The antibody covered a surface made of a proline-rich stretch near the target's N-terminus, a loop containing two glycines, and the neighbouring strands. The target was a hypervirulence-associated TUDOR domain-containing protein from Onygenales, or possibly one domain of it.

Target sequence: MPRRRPQTPTPPDLPDPPSGSEKKENYVAGDKVYFVLQGGIEWRTGSISNKTSSTLMAVVIDDETEAEENIRTEYIRLRKP

Starting antibody Fv: VH: QVQLQESGPGLVKPSETLSLTCTVSGFSLKNLEIHWVRQAPGKGLEWLGVISSRGNKVYNTPFTSRLTISVDTSKNQFSLKLSSVTAADTAVYYCARRELSAFLHWGQGTLVTVSS VL: EIVLTQSPDFQSVTPKEKVTITCRASQSVLENLHWYQQKPDQSPKLLIKHASKLESGIPSRFSGSGSGTDFTLTINSLEAEDAATYYCQQHFDWLNTFGQGTKLEIK

Predicted structure:
Amino acid sequence: MPRRRPQTPTPPDLPDPPSGSEKKENYVAGDKVYFVLQGGIEWRTGSISNKTSSTLMAVVIDDETEAEENIRTEYIRLRKP
Amino acid sequence: QVQLQESGPGLVKPSETLSLTCTVSGFSLKNLEIHWVRQAPGKGLEWLGVISSRGNKVYNTPFTSRLTISVDTSKNQFSLKLSSVTAADTAVYYCARRELSAFLHWGQGTLVTVSS
Amino acid sequence: EIVLTQSPDFQSVTPKEKVTITCRASQSVLENLHWYQQKPDQSPKLLIKHASKLESGIPSRFSGSGSGTDFTLTINSLEAEDAATYYCQQHFDWLNTFGQGTKLEIK
């Protein structure tokens, strides 16, 4: 008899992270990153401002607005120089 | 600066396919994500889906079997097709650009009526 | 799925009064909640982003507050042109949902 699977939220399929990026255990202010906006579907560039919670980081977006958005750490990757 | 304009037929017969185009201007296609939102007469806003300029897309769950969203970057055009329409699909259809987290830029909307 | 429930659905108000509209999310969206105004036959217009940040060009009589699951849009000293339908919207998950709307009429 078929077993019922646990229901967990699944994010949409994202493009692969940009080449040369990697996950980091603990991001710190000033880290240059690639990230996906909350609810977004593409990787963008920015820098870490501060830690918002155990699973969220504030990211300053690399554009002329310098807007700051809270981003889930699973959607952040360290940019290498 | 940013301009969005929906276009398409105003009348569609039941069971046929509704087709709309959103033409965008005044912004770089890099990082562009275009959303489709509709509003039945006298009703609230209903999010349909999103597509990036690279063709990545997400559909709202009730529409996954009927909705197709696409992009033609050479024409700055984003398209929506909704198949097997009924009267319940009569609505004003909007395209909108998310400015970071909120929908700052909206098209004027185009009314599509599903009627025999 | 995150459901947004607004209250009230409808309110008839007198100019110069303070109006409060609420939006409750079925689970926390942190500050990822936005408010829109829509007048008849017009596209929605962004008023408040990230719960409390007033969009450029919006009158200061509009304000927003809240975080997590409970949010409030406040209109201080209502003007006649504020007669409209107001929507909350969340972007915390990929499904981008709207509240059902709150219609304000001037009495």

Residues are numbered sequentially along each chain, not by an antibody scheme. All structures and outcomes here are computational predictions, not experimental measurements.

In the starting complex, heavy-chain Glu33, Val50, Ser52, Arg54 and Asn56 gathered around target Ile41 and Glu42, while heavy-chain Arg98 hydrogen-bonded to the backbone of target Gln38 and Gly39. Light-chain Trp94 lay against target Pro11, Pro12 and Gly39. This design was the first lead, and each step was compared with the current lead.

Heavy-chain S52L scored far below the starting design. The serine, in CDR-H2, had fitted against target Ile41 and Glu42 and hydrogen-bonded to the glutamate. With leucine the model could not place the antibody reliably, so there were no new contacts to interpret. A larger side chain with no hydroxyl probably suited this spot poorly.

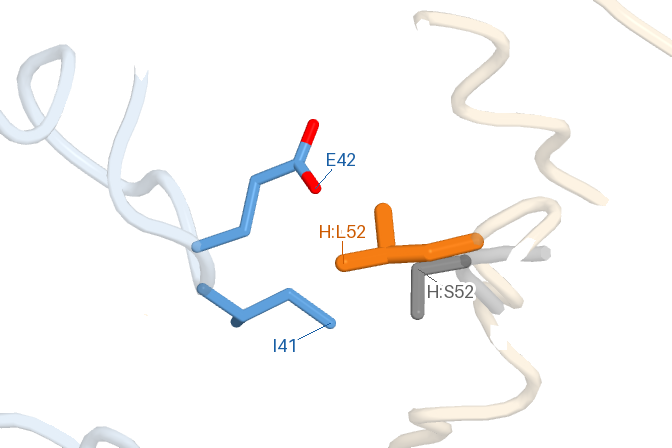
Heavy-chain S52L beside target Ile41 and Glu42, with the old side chain in gray, the new one in orange and target residues in blue. Each close-up shows one of several predicted models, with close polar atoms joined by dashes; the text follows the consensus of the predictions, so the two can differ.

Heavy-chain V58Y, also in CDR-H2, was predicted to be beneficial. Valine had touched target Pro12; tyrosine kept that contact and added a hydrogen bond to the backbone of target Thr10. Heavy-chain Arg98 also came against target Leu37. Aromatic rings pair well with proline, which may have helped, as may the longer reach. Tyr58 was carried forward.

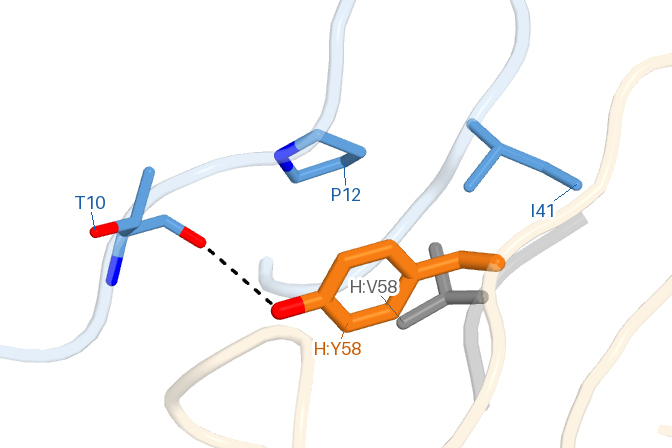
Heavy-chain V58Y with target Thr10, Pro12 and Ile41.

Heavy-chain S101T together with light-chain N32L raised predicted affinity. In CDR-H3, the serine had made no lasting contact, whereas threonine touched target Leu37 and Glu69 and hydrogen-bonded to the latter, a natural role for a side chain bearing both methyl and hydroxyl. In CDR-L1, the asparagine had only grazed target Gln38, while leucine rested on target Arg72. Heavy-chain Tyr58 lost its bond to target Thr10. The credit could not be divided, and both edits entered the current lead.

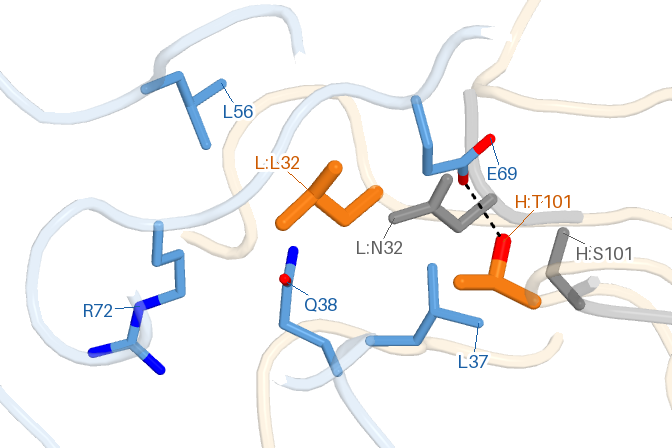
Heavy-chain S101T and light-chain N32L with target Leu37, Gln38, Glu69 and Arg72.

With heavy-chain K30N and light-chain D93Q, the antibody was much less likely to bind, by the model. Heavy-chain position 30 had no persistent contact in either form, and light-chain position 93 only skimmed the target, so local contacts explained little. The antibody shifted, however, and lost the hydrogen bonds from light-chain Glu31 to target Asn70 and from the light-chain Phe92 backbone to target Arg72. Neither edit was kept.

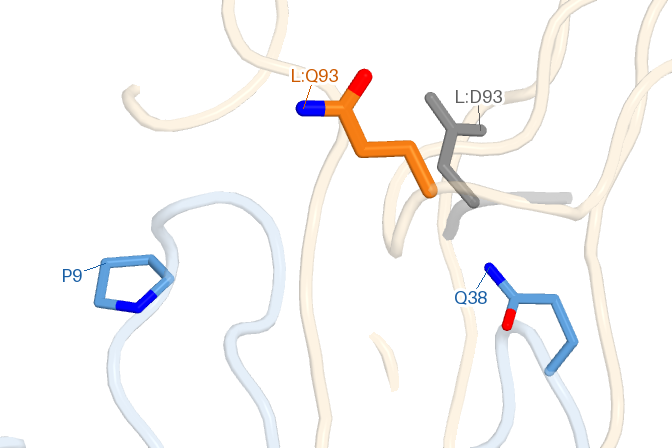
Light-chain D93Q near target Pro9 and Gln38.

The CDR-L3 pair, light-chain H91T and W94S, scored below the current lead. Position 91 was marginal to the interface before and after. The tryptophan, though, had by now spread across target Pro12, Leu14, Val36, Gln38, Gly39, Gly40 and Tyr75. In a shifted pose, serine managed only a contact with target Pro12 and a bond to the Gly39 backbone. Losing that broad cover plausibly contributed, and the pair was dropped.

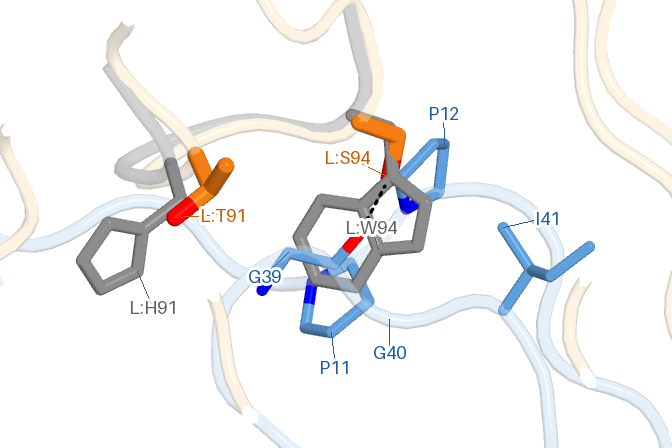
Light-chain H91T and W94S with target Pro12, Gly39 and Gly40, the old binder overlaid on the new pose.

Light-chain W94T alone was predicted to be strongly deleterious. Like serine, threonine touched target Pro12 and bonded to the Gly39 backbone, giving up most of the indole's contacts. The pose moved, and heavy-chain Glu33 lost target Gly40 and the Glu42 backbone. In this background a hydrogen bond apparently could not replace the large ring, and the tryptophan stayed.

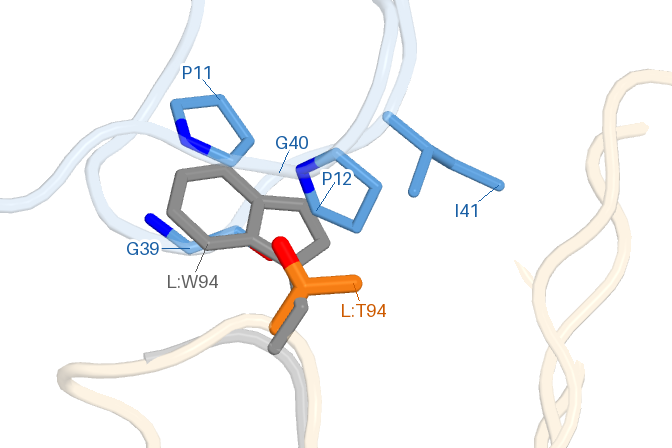
Light-chain W94T with target Pro12, Gly39 and Ile41, the old binder overlaid on the new pose.

Heavy-chain K57M with Y58V was predicted to be neutral. Position 57 brushed target Ile41 as either residue, and the restored valine leaned on target Ile41 where tyrosine had met Pro12. Tyrosine may have mattered less once its bond to target Thr10 was gone, or methionine may have offset a loss. The current lead was unchanged.

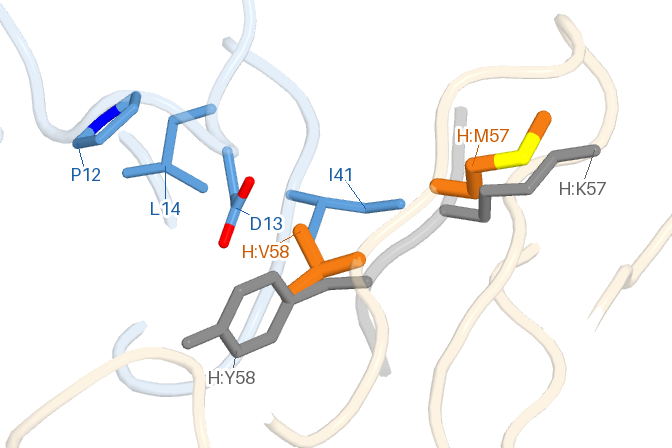
Heavy-chain K57M and Y58V with target Pro12, Asp13, Leu14 and Ile41.

After heavy-chain S52Y, predicted affinity was far lower. Tyrosine still touched target Ile41 but lost the serine's contact and hydrogen bond with target Glu42, and heavy-chain Glu33 came away from target Gly40 and Ile41. Taken with the leucine result, this suggested a site with little room, and serine was retained.

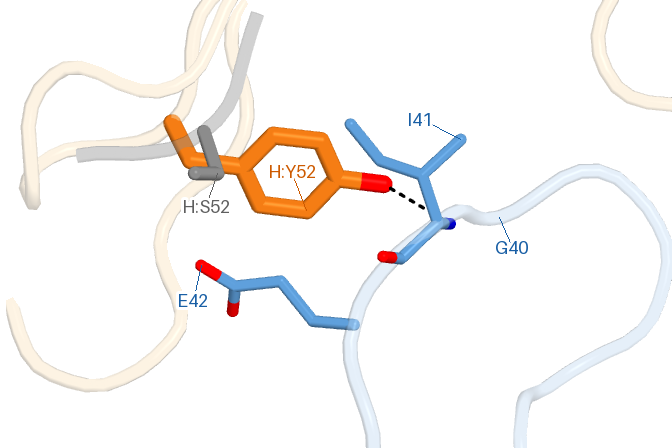
Heavy-chain S52Y with target Gly40, Ile41 and Glu42.

Light-chain L32Y and F92M made binding less likely, by the model. Both old residues had lain against target Arg72, the phenylalanine also bonding to it through its own backbone. After a shift in pose, tyrosine touched target Gln38 and bonded to the Asn70 backbone, while the methionine backbone bonded to target Gln38. Leaving the arginine may have been the cost, but neither edit could be blamed alone, and both were discarded.

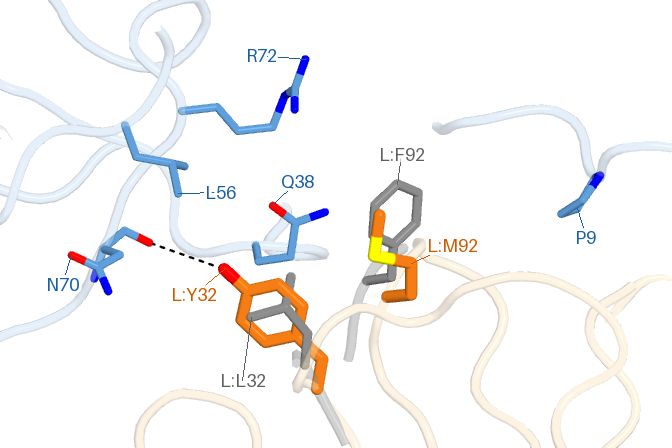
Light-chain L32Y and F92M with target Gln38, Asn70 and Arg72.

Light-chain D93L scored below the current lead. Leucine settled on target Pro9, which aspartate had only grazed, but heavy-chain Arg98, Leu100 and Thr101 lost interactions with target Gln38, Glu69 and Leu37, respectively. The local hydrophobic gain seemed not to repay the losses in CDR-H3, and aspartate remained.

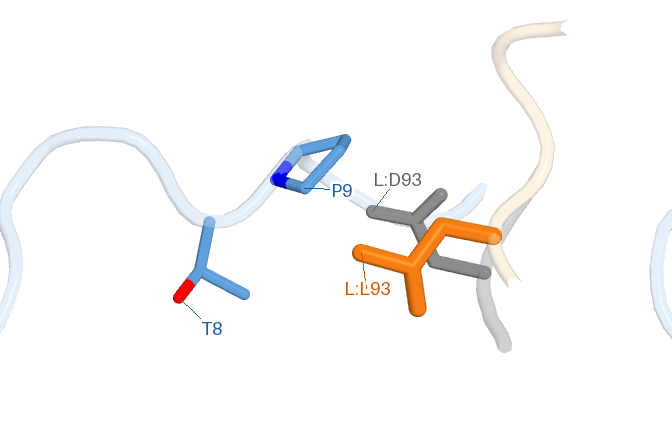
Light-chain D93L beside target Thr8 and Pro9.

Heavy-chain R54M was predicted to be deleterious. The CDR-H2 arginine had formed a salt bridge with target Glu42. Methionine still reached the glutamate but offered no countercharge, a likely reason for the decline. The edit was not kept.

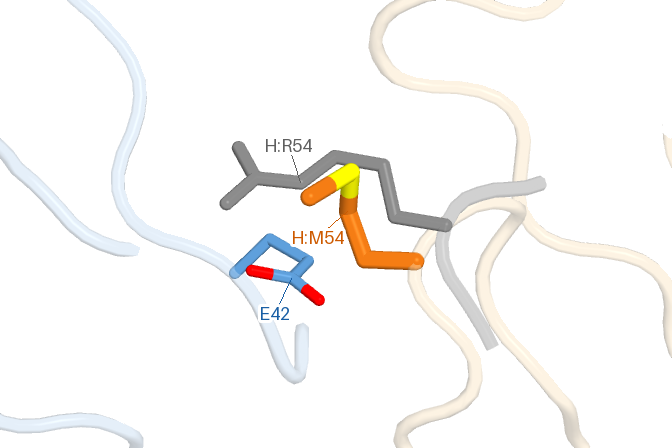
Heavy-chain R54M beside target Glu42.

The step combining heavy-chain R54S and light-chain F92H scored far below the current lead. Serine replaced the salt bridge to target Glu42 with a hydrogen bond. Histidine lost the phenylalanine's hold on target Arg72, its backbone bonding to target Gln38 instead, and the pose shifted. Disturbing both sites at once may account for the size of the drop. Both edits were set aside.

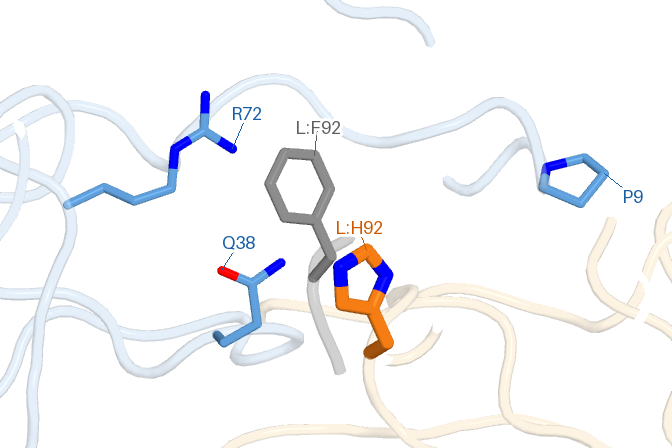
Light-chain F92H with target Pro9, Gln38 and Arg72.

Heavy-chain R54N lowered predicted affinity. Asparagine both touched and hydrogen-bonded to target Glu42, yet the salt bridge was gone, as was the bond from heavy-chain Glu33 to that residue's backbone. A neutral polar partner appeared to be no substitute for a positive charge, so arginine stayed.

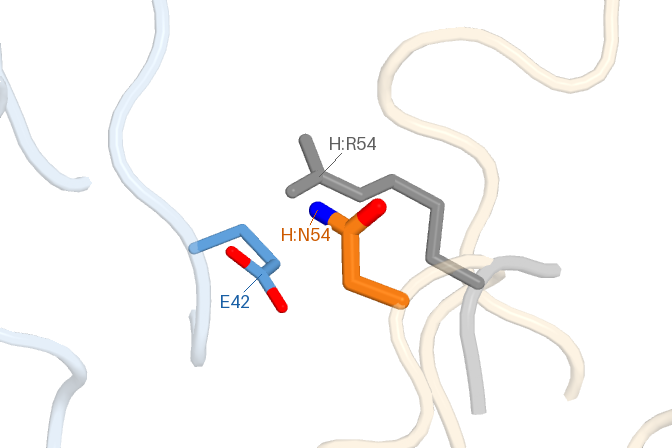
Heavy-chain R54N beside target Glu42.

Heavy-chain N56D left the antibody far less likely to bind, by the model. Asparagine had contacted target Pro15 and Glu42, hydrogen-bonding to the latter. Aspartate put a negative charge beside that glutamate, and the heavy-chain Arg54 salt bridge disappeared too. Since asparagine and aspartate are nearly the same shape, repulsion was the likely cause. The edit was rejected.

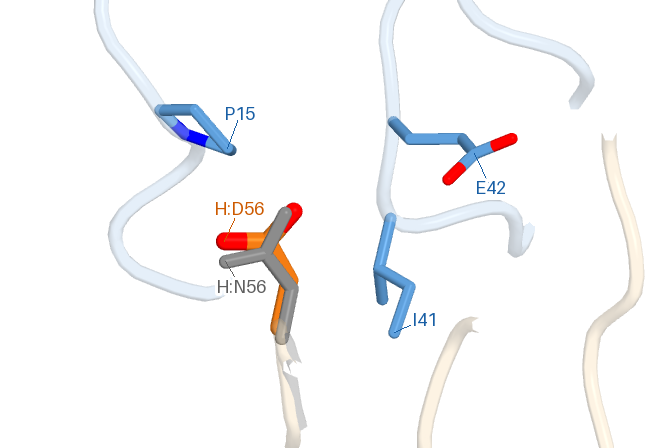
Heavy-chain N56D with target Pro15, Ile41 and Glu42.

Light-chain L32F with W94T scored above the current lead. Where leucine had met only target Arg72, phenylalanine spanned target Gln38, Leu56, Asn70 and Arg72. Threonine traded the tryptophan's broad patch for target Ile41, and light-chain His91 gained a backbone-to-backbone bond with target Gly39. W94T alone had scored far below the same lead, so phenylalanine made the difference, perhaps by supplying an aromatic anchor elsewhere. Whether threonine helped in its presence was unresolved. Both edits were carried forward.

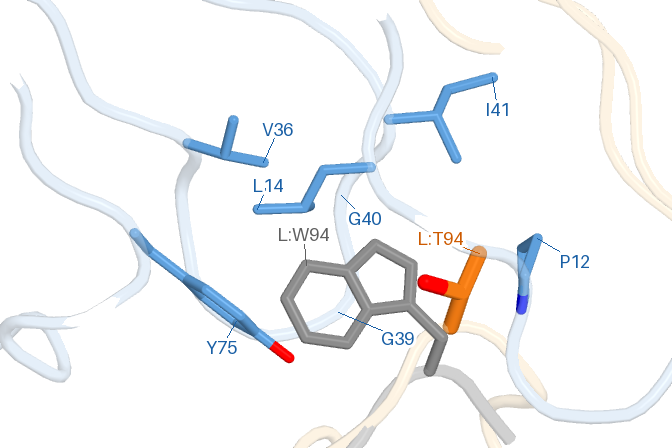
Light-chain W94T with target Pro12, Leu14, Val36, Ile41 and Tyr75.

Light-chain F32L with D93R was predicted to be strongly deleterious. Leucine retained only target Gln38 from the phenylalanine's contacts. Arginine formed a salt bridge with target Asp13 where aspartate had scarcely engaged, but heavy-chain Ser52 no longer nestled against target Ile41 and Glu42. The result echoed the earlier pairing of light-chain Leu32 with Thr94, although the arginine's own effect was not isolated. Neither edit was adopted.

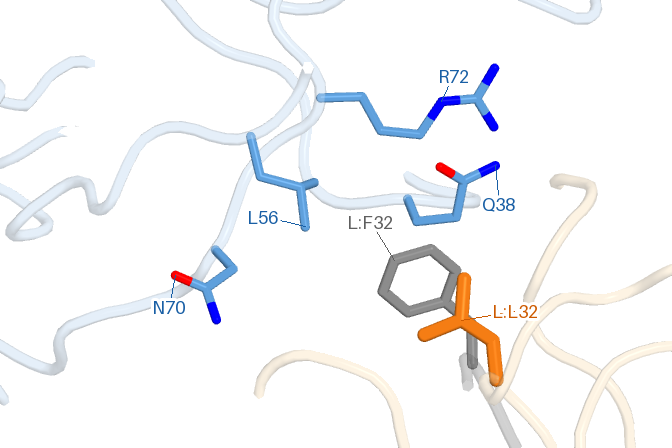
Light-chain F32L with target Gln38, Leu56, Asn70 and Arg72.

The best design overall therefore carried heavy-chain V58Y and S101T and light-chain N32F and W94T. It scored far above the start, with a confidently modelled interface.

Final design: VH: QVQLQESGPGLVKPSETLSLTCTVSGFSLKNLEIHWVRQAPGKGLEWLGVISSRGNKYYNTPFTSRLTISVDTSKNQFSLKLSSVTAADTAVYYCARRELTAFLHWGQGTLVTVSS VL: EIVLTQSPDFQSVTPKEKVTITCRASQSVLEFLHWYQQKPDQSPKLLIKHASKLESGIPSRFSGSGSGTDFTLTINSLEAEDAATYYCQQHFDTLNTFGQGTKLEIK

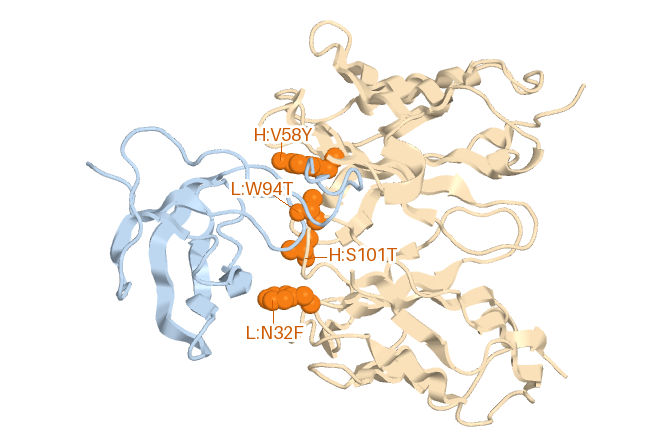
The whole final complex, with the target in pale blue, the binder in pale orange and side chains that differ from the start as orange spheres.

Against this target, the predictions favored a close polar fit around target Ile41 and Glu42: a small hydroxyl side chain at heavy-chain 52, a positive charge at 54 and a neutral amide at 56. Heavy-chain Glu33 and Arg98, never varied, held the backbone of the same loop. Tyrosine at heavy-chain 58 suited target Pro12 but appeared dispensable, and threonine at heavy-chain 101, beside target Leu37, was supported only as part of a pair.

The predictions also favored a large aromatic anchor from the light chain, either Trp94 over the glycine loop or, in the best design, Phe32 across target Gln38, Leu56, Asn70 and Arg72. Keeping light-chain Phe92 against target Arg72 looked preferable, though only paired edits tested it. The predictions disfavored bulk at heavy-chain 52, an uncharged residue at 54, an acid at 56, and removing light-chain Trp94 without Phe32 in place. Every variant that replaced light-chain Asp93 also scored lower, even when the new side chain made a contact of its own.